User: Which surface does my antibody Fv cover on its target, an acyl carrier protein from Bacteroidota?

Target: MKEELLYKIAEILEEDEITIEDELNGFDEWDSLTGLSIIALVDSEYNKTLSNEQIKQFVTVGDLVAFILE

Starting design: VH: EVQLVQSGAEVKKPGESLKISCKGSGYNLRVSWVGWVRQMPGEGLEWLGIIDFDYSTAKYSPSFQGQVTISVDKSINTAYLHWSSLKASDTAMYFCARVREIYRRGGSIPTSFEPWGQGTLVTVSS VL: EIQMTQSPSTLSASVGDRVTITCRASQSNSLSLAWYQQKPGKAPKLLIYKASILQSGVPSRFSASGSGTEFTLTISGLQPDDFATYYCQQFEDYLAAFGQGTKVEIK

Here is the predicted structure of the unmutated complex.
């Protein structure tokens, strides 16, 4: 569950590996487009609604993952 | 700031049970593994076991299998170390620590313990 | 299972010295090898992870390397704050083991 989600986030961010301590703003690919991709992932595969406002509040990958898996 | 805060020091008698807590603050342990390590007076570090917070699945050192239980309470972001019957030789400092990981194609890889709890001194004497 | 051998067990050194601690691991997996510093009465402090990556906030006089099953921690220009016990640690999957420790004492 957690590992599969992290792998999908890494793919969206075009990263070979990722850690939960990584800051989202530290990724070159972290932008509005990848944010929308994550919103779509969360809606389709985790049955959760994630707004643009919420996604901008997360600091780390771990913050994002913890929210999604609640 | 990410911290692990452990329950306070304990003085016990042989045969008594023990339950030590390790509460995460500034970080949700749900996305991490937590390990337990002990250190007897004047001795080195001994790994006791580790637990995946998400699945609540524990793995134990072969040396301590059957003597200790590791569990979690996700609702309060807390891991526990439980001993059912203490011996005098269990006198030690007990630490919890978060496992850091990298996630890549092929799965997750643990890399280190960070951060560590402050430690819980347990003294077992008659 | 996981066996870790550290050498030396005790090391006497002076401020300014270059010291090297060796750890022999049971398997060749540098991604899961870490080094810790511990002072009496304190929790261990992470120094190095993934065999060679310096943890944030750790002075650059600490460095580490290794290949195969042999790993080293080096302190270049030993400082008073560095007199402590040092441990290597490895994961095999999610099973862990520590070396027995190396105490660095003032000469």
């Amino acid at each position: 569950m957690k590992e599969e989600l992290l792998y999908k986030i890494a793919e969206i961010l075009e990263e070979d590996e990722i850690t939960i301590e990584d800051e989202l703003n530290g990724f070159d690919e972290w932008d509005s487009l990848t944010g929308l991709s994550i919103i779509a992932l969360v809606d389709s595969e985790y049955n959760k609604t994630l707004s643009n406002e919420q996604i901008k509040q997360f600091v780390t990958v771990g913050d994002l993952v913890a929210f999604i898996l609640e | 700031e990410v911290q692990l805060v452990q329950s306070g020091a304990e003085v016990k008698k042989p045969g008594e049970s023990l339950k030590i807590s390790c509460k995460g603050s500034g970080y949700n342990l749900r996305v991490s593994w937590v390990g337990w390590v002990r250190q007897m007076p004047g001795e080195g570090l001994e790994w006791l076991g580790i637990i995946d917070f998400d699945y609540s699945t524990a793995k134990y050192s072969p040396s301590f299998q059957g003597q200790v239980t590791i569990s979690v309470d996700k609702s309060i972001n807390t891991a526990y170390l439980h001993w059912s019957s203490l011996k005098a030789s269990d006198t030690a400092m007990y630490f919890c620590a978060r496992v850091r990981e990298i996630y890549r194609r092929g799965g997750s890889i643990p890399t280190s313990f960070e951060p560590w709890g402050q430690g819980t001194l347990v003294t077992v004497s008659s | 299972e996981i066996q870790m051998t550290q050498s030396p067990s005790t090391l006497s050194a002076s401020v300014g010295d270059r010291v090297t601690i060796t750890c022999r691991a049971s398997q060749s997996n540098s991604l899961s090898l870490a080094w810790y510093q511990q002072k009496p009465g304190k929790a261990p402090k992470l120094l190095i992870y993934k065999a060679s990556i310096l943890q944030s906030g750790v002075p650059s006089r600490f460095s580490a390397s290794g290949s195969g099953t042999e790993f080293t921690l080096t302190i270049s220009g030993l400082q008073p704050d560095d007199f402590a016990t040092y441990y290597c640690q490895q994961f095999e999957d999610y099973l862990a083991a520590f070396g027995q420790g190396t105490k660095v004492e003032i000469k």

Expert: It covers the target's first helix around Lys2, the acidic loop that follows, including Glu17 and Glu21, and a hydrophobic patch of Ile20, Val65 and Ala66. Numbering is sequential along each chain, and residues marked heavy or light are the binder's. All structures and binding effects here are computed, not measured, and may be mistaken.

User: Might the heavy E101K and Y103W mutant be expected to bind more poorly?

Expert: Yes, far poorer binding is expected, with no reliable pose. In the working design, our best so far, heavy Glu101 forms a salt bridge with target Lys2, which a lysine would probably repel. Heavy Tyr103 hydrogen-bonds to Lys2, lies against Leu6 and its neighbours, and pairs backbones with target Ile18. Tryptophan may not fit there, but either swap could be responsible.

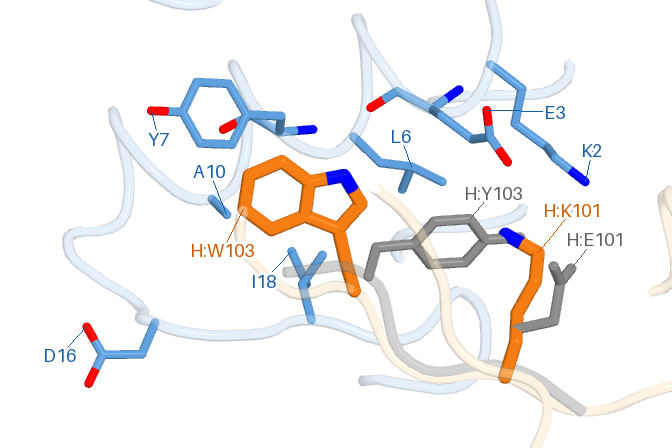
Heavy Y103W and E101K overlaid on the earlier pose near target Lys2, Leu6 and Ile18, with old side chains gray, new ones orange and target residues blue. These views use one predicted model apiece and draw its polar contacts as dashes; the text counts only contacts that most of the models share.

User: How do heavy Y103L and R105W alter recognition of the target?

Expert: Predicted recognition worsens sharply, and the pose becomes uncertain. Leucine lacks the ring and hydroxyl that heavy Tyr103 offers target Lys2, while the second swap replaces an arginine hydrogen-bonded to target Tyr7.

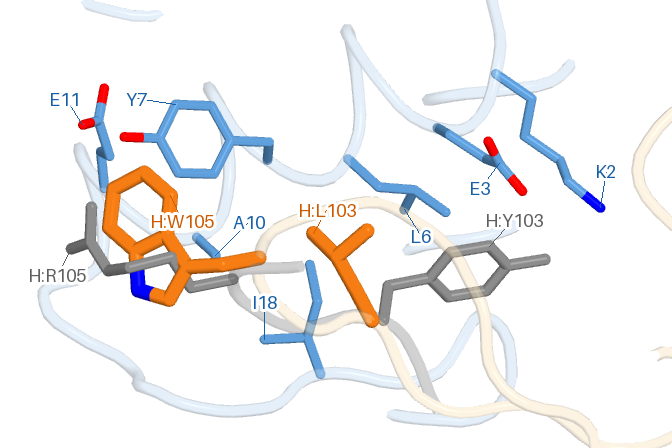
Heavy Y103L and R105W with target Lys2, Leu6 and Tyr7.

User: Quick sanity check on heavy D52Y with E101Y: gain, loss, or wash?

Expert: A large predicted loss, with no dependable pose. Heavy Asp52 only grazes target Lys2, whereas heavy Glu101 pairs with its charge. Removing both acids plausibly leaves that lysine without a partner, though the added bulk could also matter.

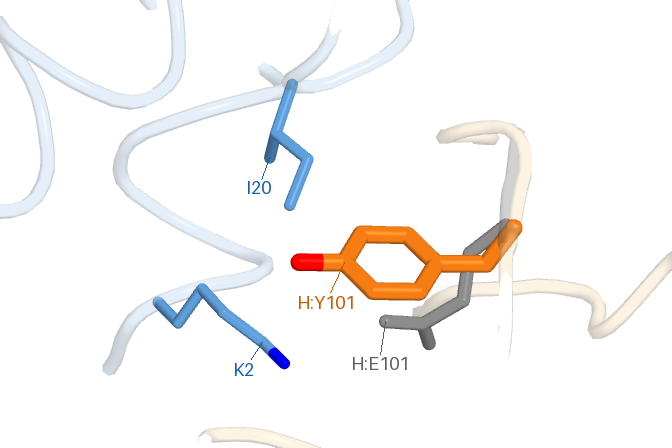
Heavy E101Y overlaid on the earlier pose, with target Lys2 and Ile20.

User: What's your best estimate of whether heavy R30I with R105N strengthens, weakens or preserves binding?

Expert: Preserves it, by this estimate. Heavy Arg30 skims target Leu69 and Glu70, while isoleucine settles against Ala66 and Leu69. Heavy Asn105 gives up the hold on target Tyr7, and heavy Arg104 gains a salt bridge to target Glu17. These changes may cancel, and the working design stays.

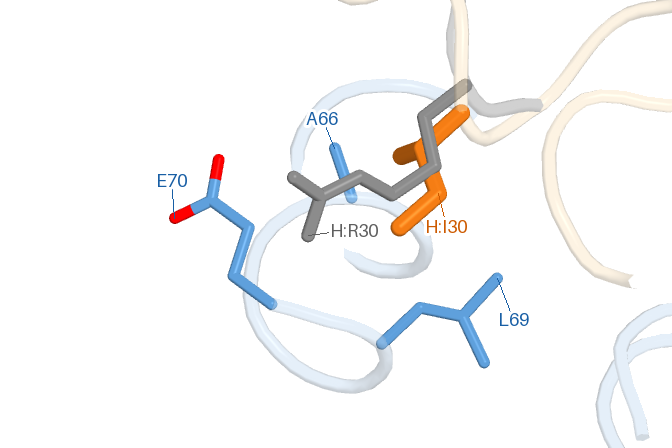
Heavy R30I with target Ala66, Leu69 and Glu70.

User: What happens to binding if we go with heavy V31I and Y55N?

Expert: It improves in the prediction, and this becomes the working design. Heavy Ile31 keeps valine's backbone hydrogen bond to target Lys2 and its contact with Ile20 and Val65, trading Ala66 for packing against Lys2 and Gly62. The extra carbon may fill this patch better. Heavy position 55 goes from brushing target Met1 to no lasting contact, but its share of the gain is unknown.

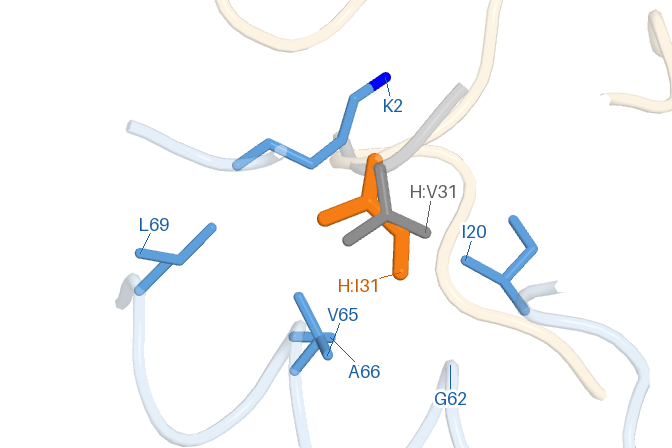
Heavy V31I with target Lys2, Ile20, Gly62 and Val65.

User: I was wondering whether heavy R104Y with S108G makes this a weaker binder.

Expert: Yes, a much weaker one is predicted, without a trustworthy pose. Heavy Arg104 rests on target Glu17, and heavy Ser108 just reaches target Glu3. Tyrosine removes a positive charge beside an acidic loop, and glycine may loosen the binder's own loop.

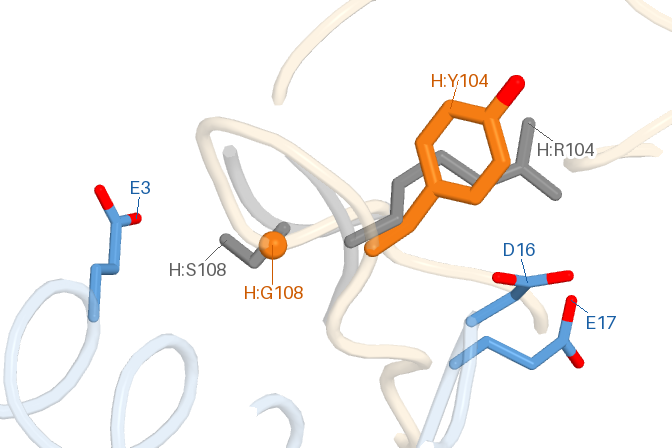
Heavy R104Y and S108G with target Glu3, Asp16 and Glu17.

User: Would you expect poorer binding from heavy R30K with I31V?

Expert: No; predicted binding is similar, and the working design stands. Heavy Arg30 now hydrogen-bonds to the backbone of target Leu69, whereas lysine merely grazes Glu70. Heavy Val31 keeps the backbone bond to target Lys2 and touches Val65 and Ala66, losing Ile20 and Gly62. The lost contacts don't explain the tie, which cautions against crediting isoleucine alone for the earlier gain.

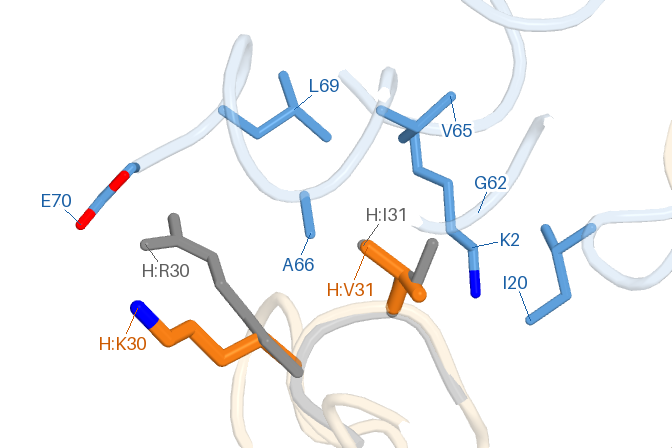
Heavy I31V and R30K with target Ile20, Val65, Leu69 and Glu70.

User: How does recognition change with heavy R30S and I31V?

Expert: It worsens in the model. Heavy Val31 behaves as before, so the difference from the previous mutant points to serine. It hardly reaches target Ala66 and loses arginine's hold on Leu69 and Glu70, while heavy Tyr27 slips off target Ile20. Serine may be too small where arginine, lysine and isoleucine seem acceptable.

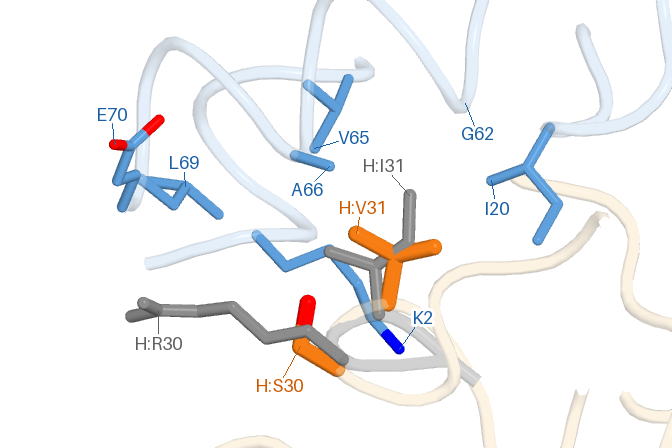
Heavy I31V and R30S with target Val65, Ala66 and Leu69.

User: Heavy Y27M with Y103R: gain, loss, or wash?

Expert: A large loss is predicted, with no clear pose. Heavy Tyr27 covers target Ile20 and Gly62, which flexible methionine may do less well. Arginine at heavy 103 would put a positive charge where the ring meets target Lys2 and hydrophobic Leu6.

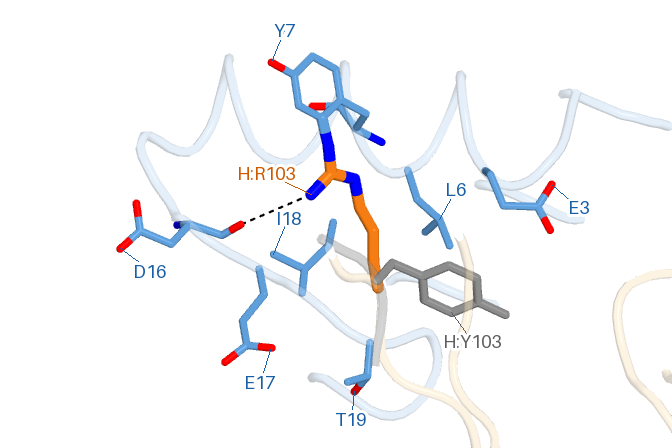
Heavy Y103R with target Glu3, Leu6 and Ile18.

User: Would you estimate that heavy Y103R with R104T strengthens, weakens or preserves binding?

Expert: Weakens it greatly, by this estimate, and the pose is again unresolved. Heavy Tyr103's ring leaves target Lys2 and Leu6, and heavy Arg104's charge leaves target Glu17. Moving the arginine one position along apparently doesn't compensate.

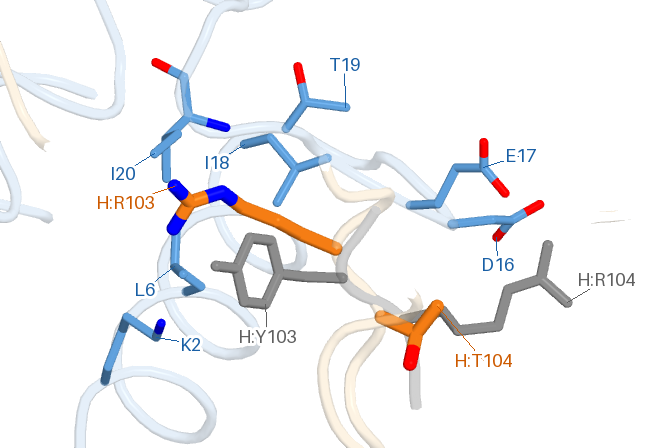
Heavy Y103R and R104T overlaid on the earlier pose, with target Lys2, Leu6 and Glu17.

User: What happens if we go with heavy R98H and R105W?

Expert: Predicted binding gets weaker. Heavy Arg98's salt bridge with target Glu21 becomes a hydrogen bond from histidine, which is mostly uncharged. Heavy Trp105 still lies against target Tyr7 but loses the hydrogen bond. A new bond from heavy Tyr27 to Glu21 seems not to make up for this. Since a pose survives with Trp105, Y103L looks the likelier cause of that earlier pair's collapse.

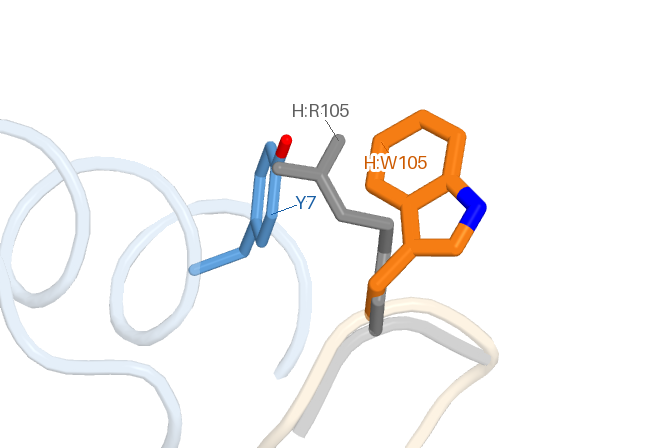
Heavy R105W with target Tyr7.

User: Could you tell me if heavy I102S with Y103P makes a weaker binder?

Expert: Yes, far weaker in the prediction, with no settled pose. Serine shortens the side chain resting on target Thr19. Proline removes heavy Tyr103's ring and backbone NH, which probably disrupts the pairing with target Ile18.

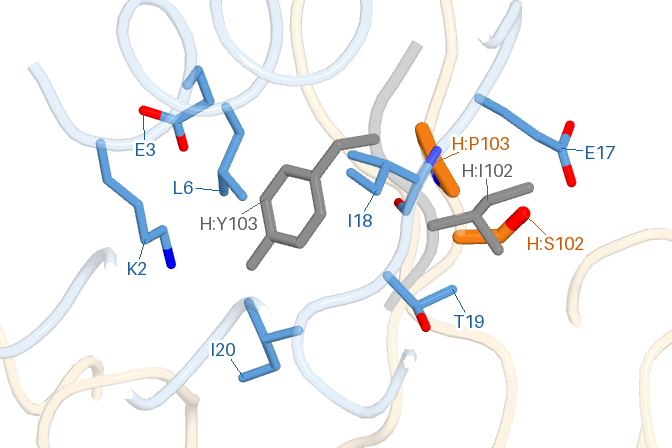
Heavy Y103P and I102S overlaid on the earlier pose, with target Lys2, Ile18 and Thr19.

User: Might heavy I31F with R100S be expected to bind more poorly?

Expert: Yes, poorer binding is expected. Heavy Phe31 keeps the backbone bond to target Lys2 but shifts from Ile20 and Gly62 toward Ala66, perhaps because of its bulk. Heavy Ser100 scarcely reaches target Glu21, where arginine packs and offers a complementary charge. Either could account for the drop.

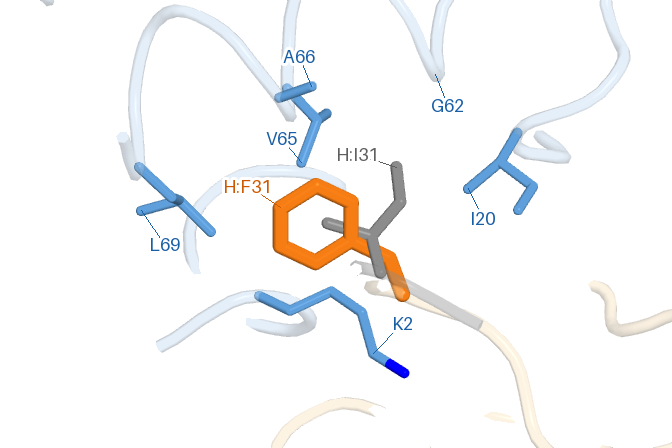
Heavy I31F with target Lys2, Ile20, Val65 and Ala66.

User: How do heavy Y27N and I31N affect recognition?

Expert: Modelled recognition worsens. Heavy Asn27 loses tyrosine's contact with target Ile20 and Gly62. Heavy Asn31 stays against Lys2 and Ile20 and adds a hydrogen bond to the Gly62 backbone, but leaves Val65. This patch seems to value hydrophobic cover over an extra polar bond.

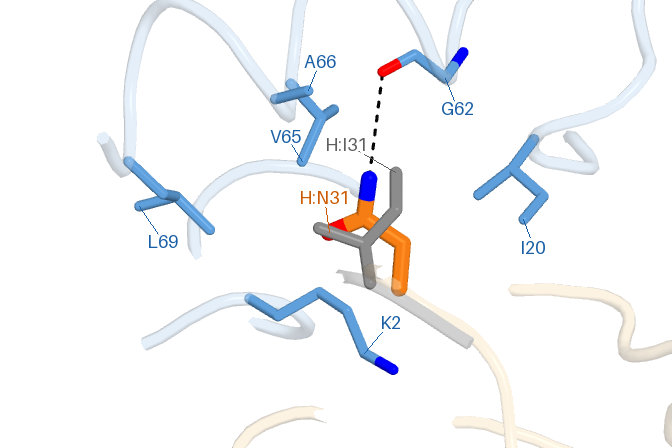
Heavy I31N with target Ile20, Gly62 and Val65.

User: Quick check on heavy N28F with G107R: gain, loss, or wash?

Expert: A predicted gain, and both swaps enter the working design. Heavy Asn28 only brushes target Ala66, whereas phenylalanine covers Ile20 and Gly62, and heavy Tyr27 moves over to target Asp63 and Ala66. Heavy Arg107 just reaches target Glu3, where glycine has no stable contact, and heavy Ser108 gains a backbone hydrogen bond to Glu3. Broader aromatic cover is a plausible reason, though the added charge may help.

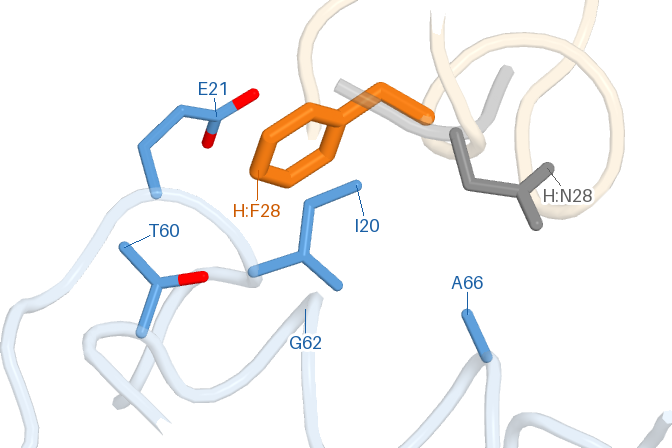
Heavy N28F with target Ile20, Gly62 and Ala66.

User: Your best estimate for heavy R98I with Y103K: does it strengthen, weaken or preserve binding?

Expert: Weakens it severely, by this estimate, leaving no credible pose. Isoleucine cannot replace heavy Arg98's salt bridge with target Glu21, and lysine would bring like charge toward target Lys2 in place of tyrosine's hydrogen bond and ring.

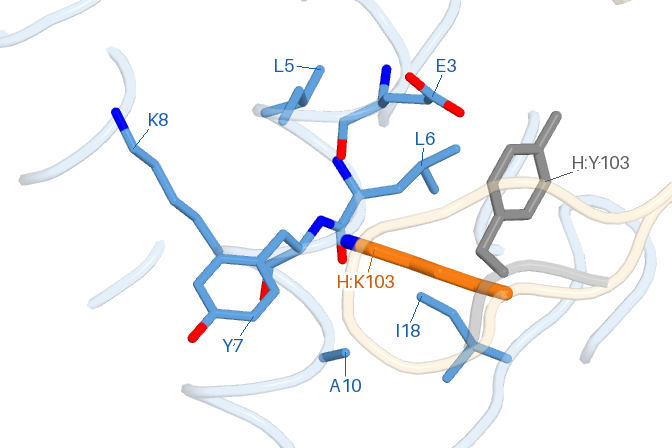
Heavy Y103K overlaid on the earlier pose, with target Glu3, Leu6 and Ile18.

User: What happens to binding with heavy D54Y and G106D?

Expert: It is predicted to improve, so this becomes the working design. Heavy Asp54 grazes target Met1 and Lys2, while tyrosine lies against Leu69, extending the hydrophobic contact. Heavy Asp106, like the glycine, makes only glancing contact with target Tyr7, but heavy Arg105 now reaches target Glu11 and the Glu15 backbone. Either change may outweigh heavy Ser108's lost bonds to target Glu3 and heavy Asp52's new closeness to that like charge.

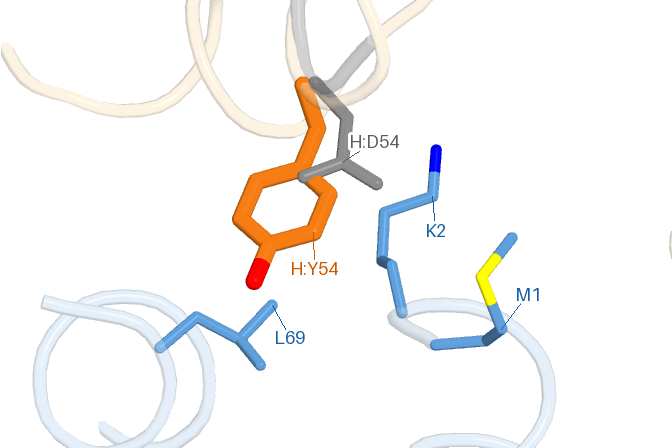
Heavy D54Y with target Met1, Lys2 and Leu69.

User: Which design comes out best overall?

Expert: That one, with heavy N28F, V31I, D54Y, Y55N, G106D and G107R. It is predicted to bind far better than the start, with a confidently modelled interface.

Its sequence is: VH: EVQLVQSGAEVKKPGESLKISCKGSGYFLRISWVGWVRQMPGEGLEWLGIIDFYNSTAKYSPSFQGQVTISVDKSINTAYLHWSSLKASDTAMYFCARVREIYRRDRSIPTSFEPWGQGTLVTVSS VL: EIQMTQSPSTLSASVGDRVTITCRASQSNSLSLAWYQQKPGKAPKLLIYKASILQSGVPSRFSASGSGTEFTLTISGLQPDDFATYYCQQFEDYLAAFGQGTKVEIK

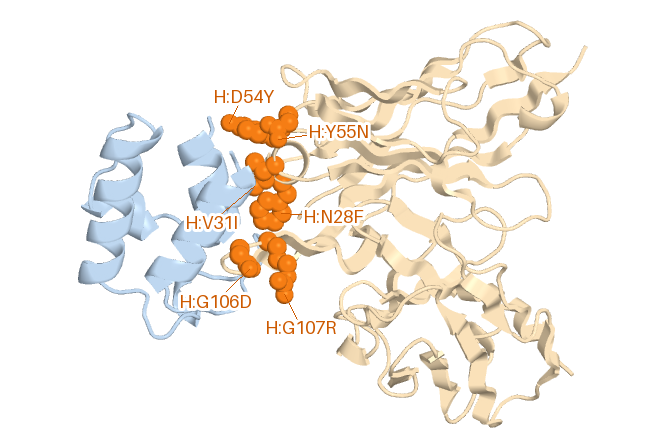
The final complex, with the target pale blue, the binder pale orange and side chains that differ from the start as orange spheres.

User: So what does this target want from a binder?

Expert: The predictions favor tyrosine at heavy 103, against target Lys2 and Leu6 and backbone-paired with Ile18, with glutamate at heavy 101 to meet Lys2's charge. Every mutant replacing either loses its pose, although each carries a second swap. The acidic loop favors positive partners: heavy Arg98 for target Glu21, and heavy Arg104 and light Lys50 for Glu17. Heavy position 105 appears more tolerant.

On the patch formed by target Ile20, Gly62, Val65, Ala66 and Leu69, the predictions favor aromatic rings at heavy 27, 28 and 54, and isoleucine or valine at heavy 31. They argue against small polar residues at heavy 27, 30 and 31, positive charges at heavy 101 or 103, and removing the arginines that face the acidic loop.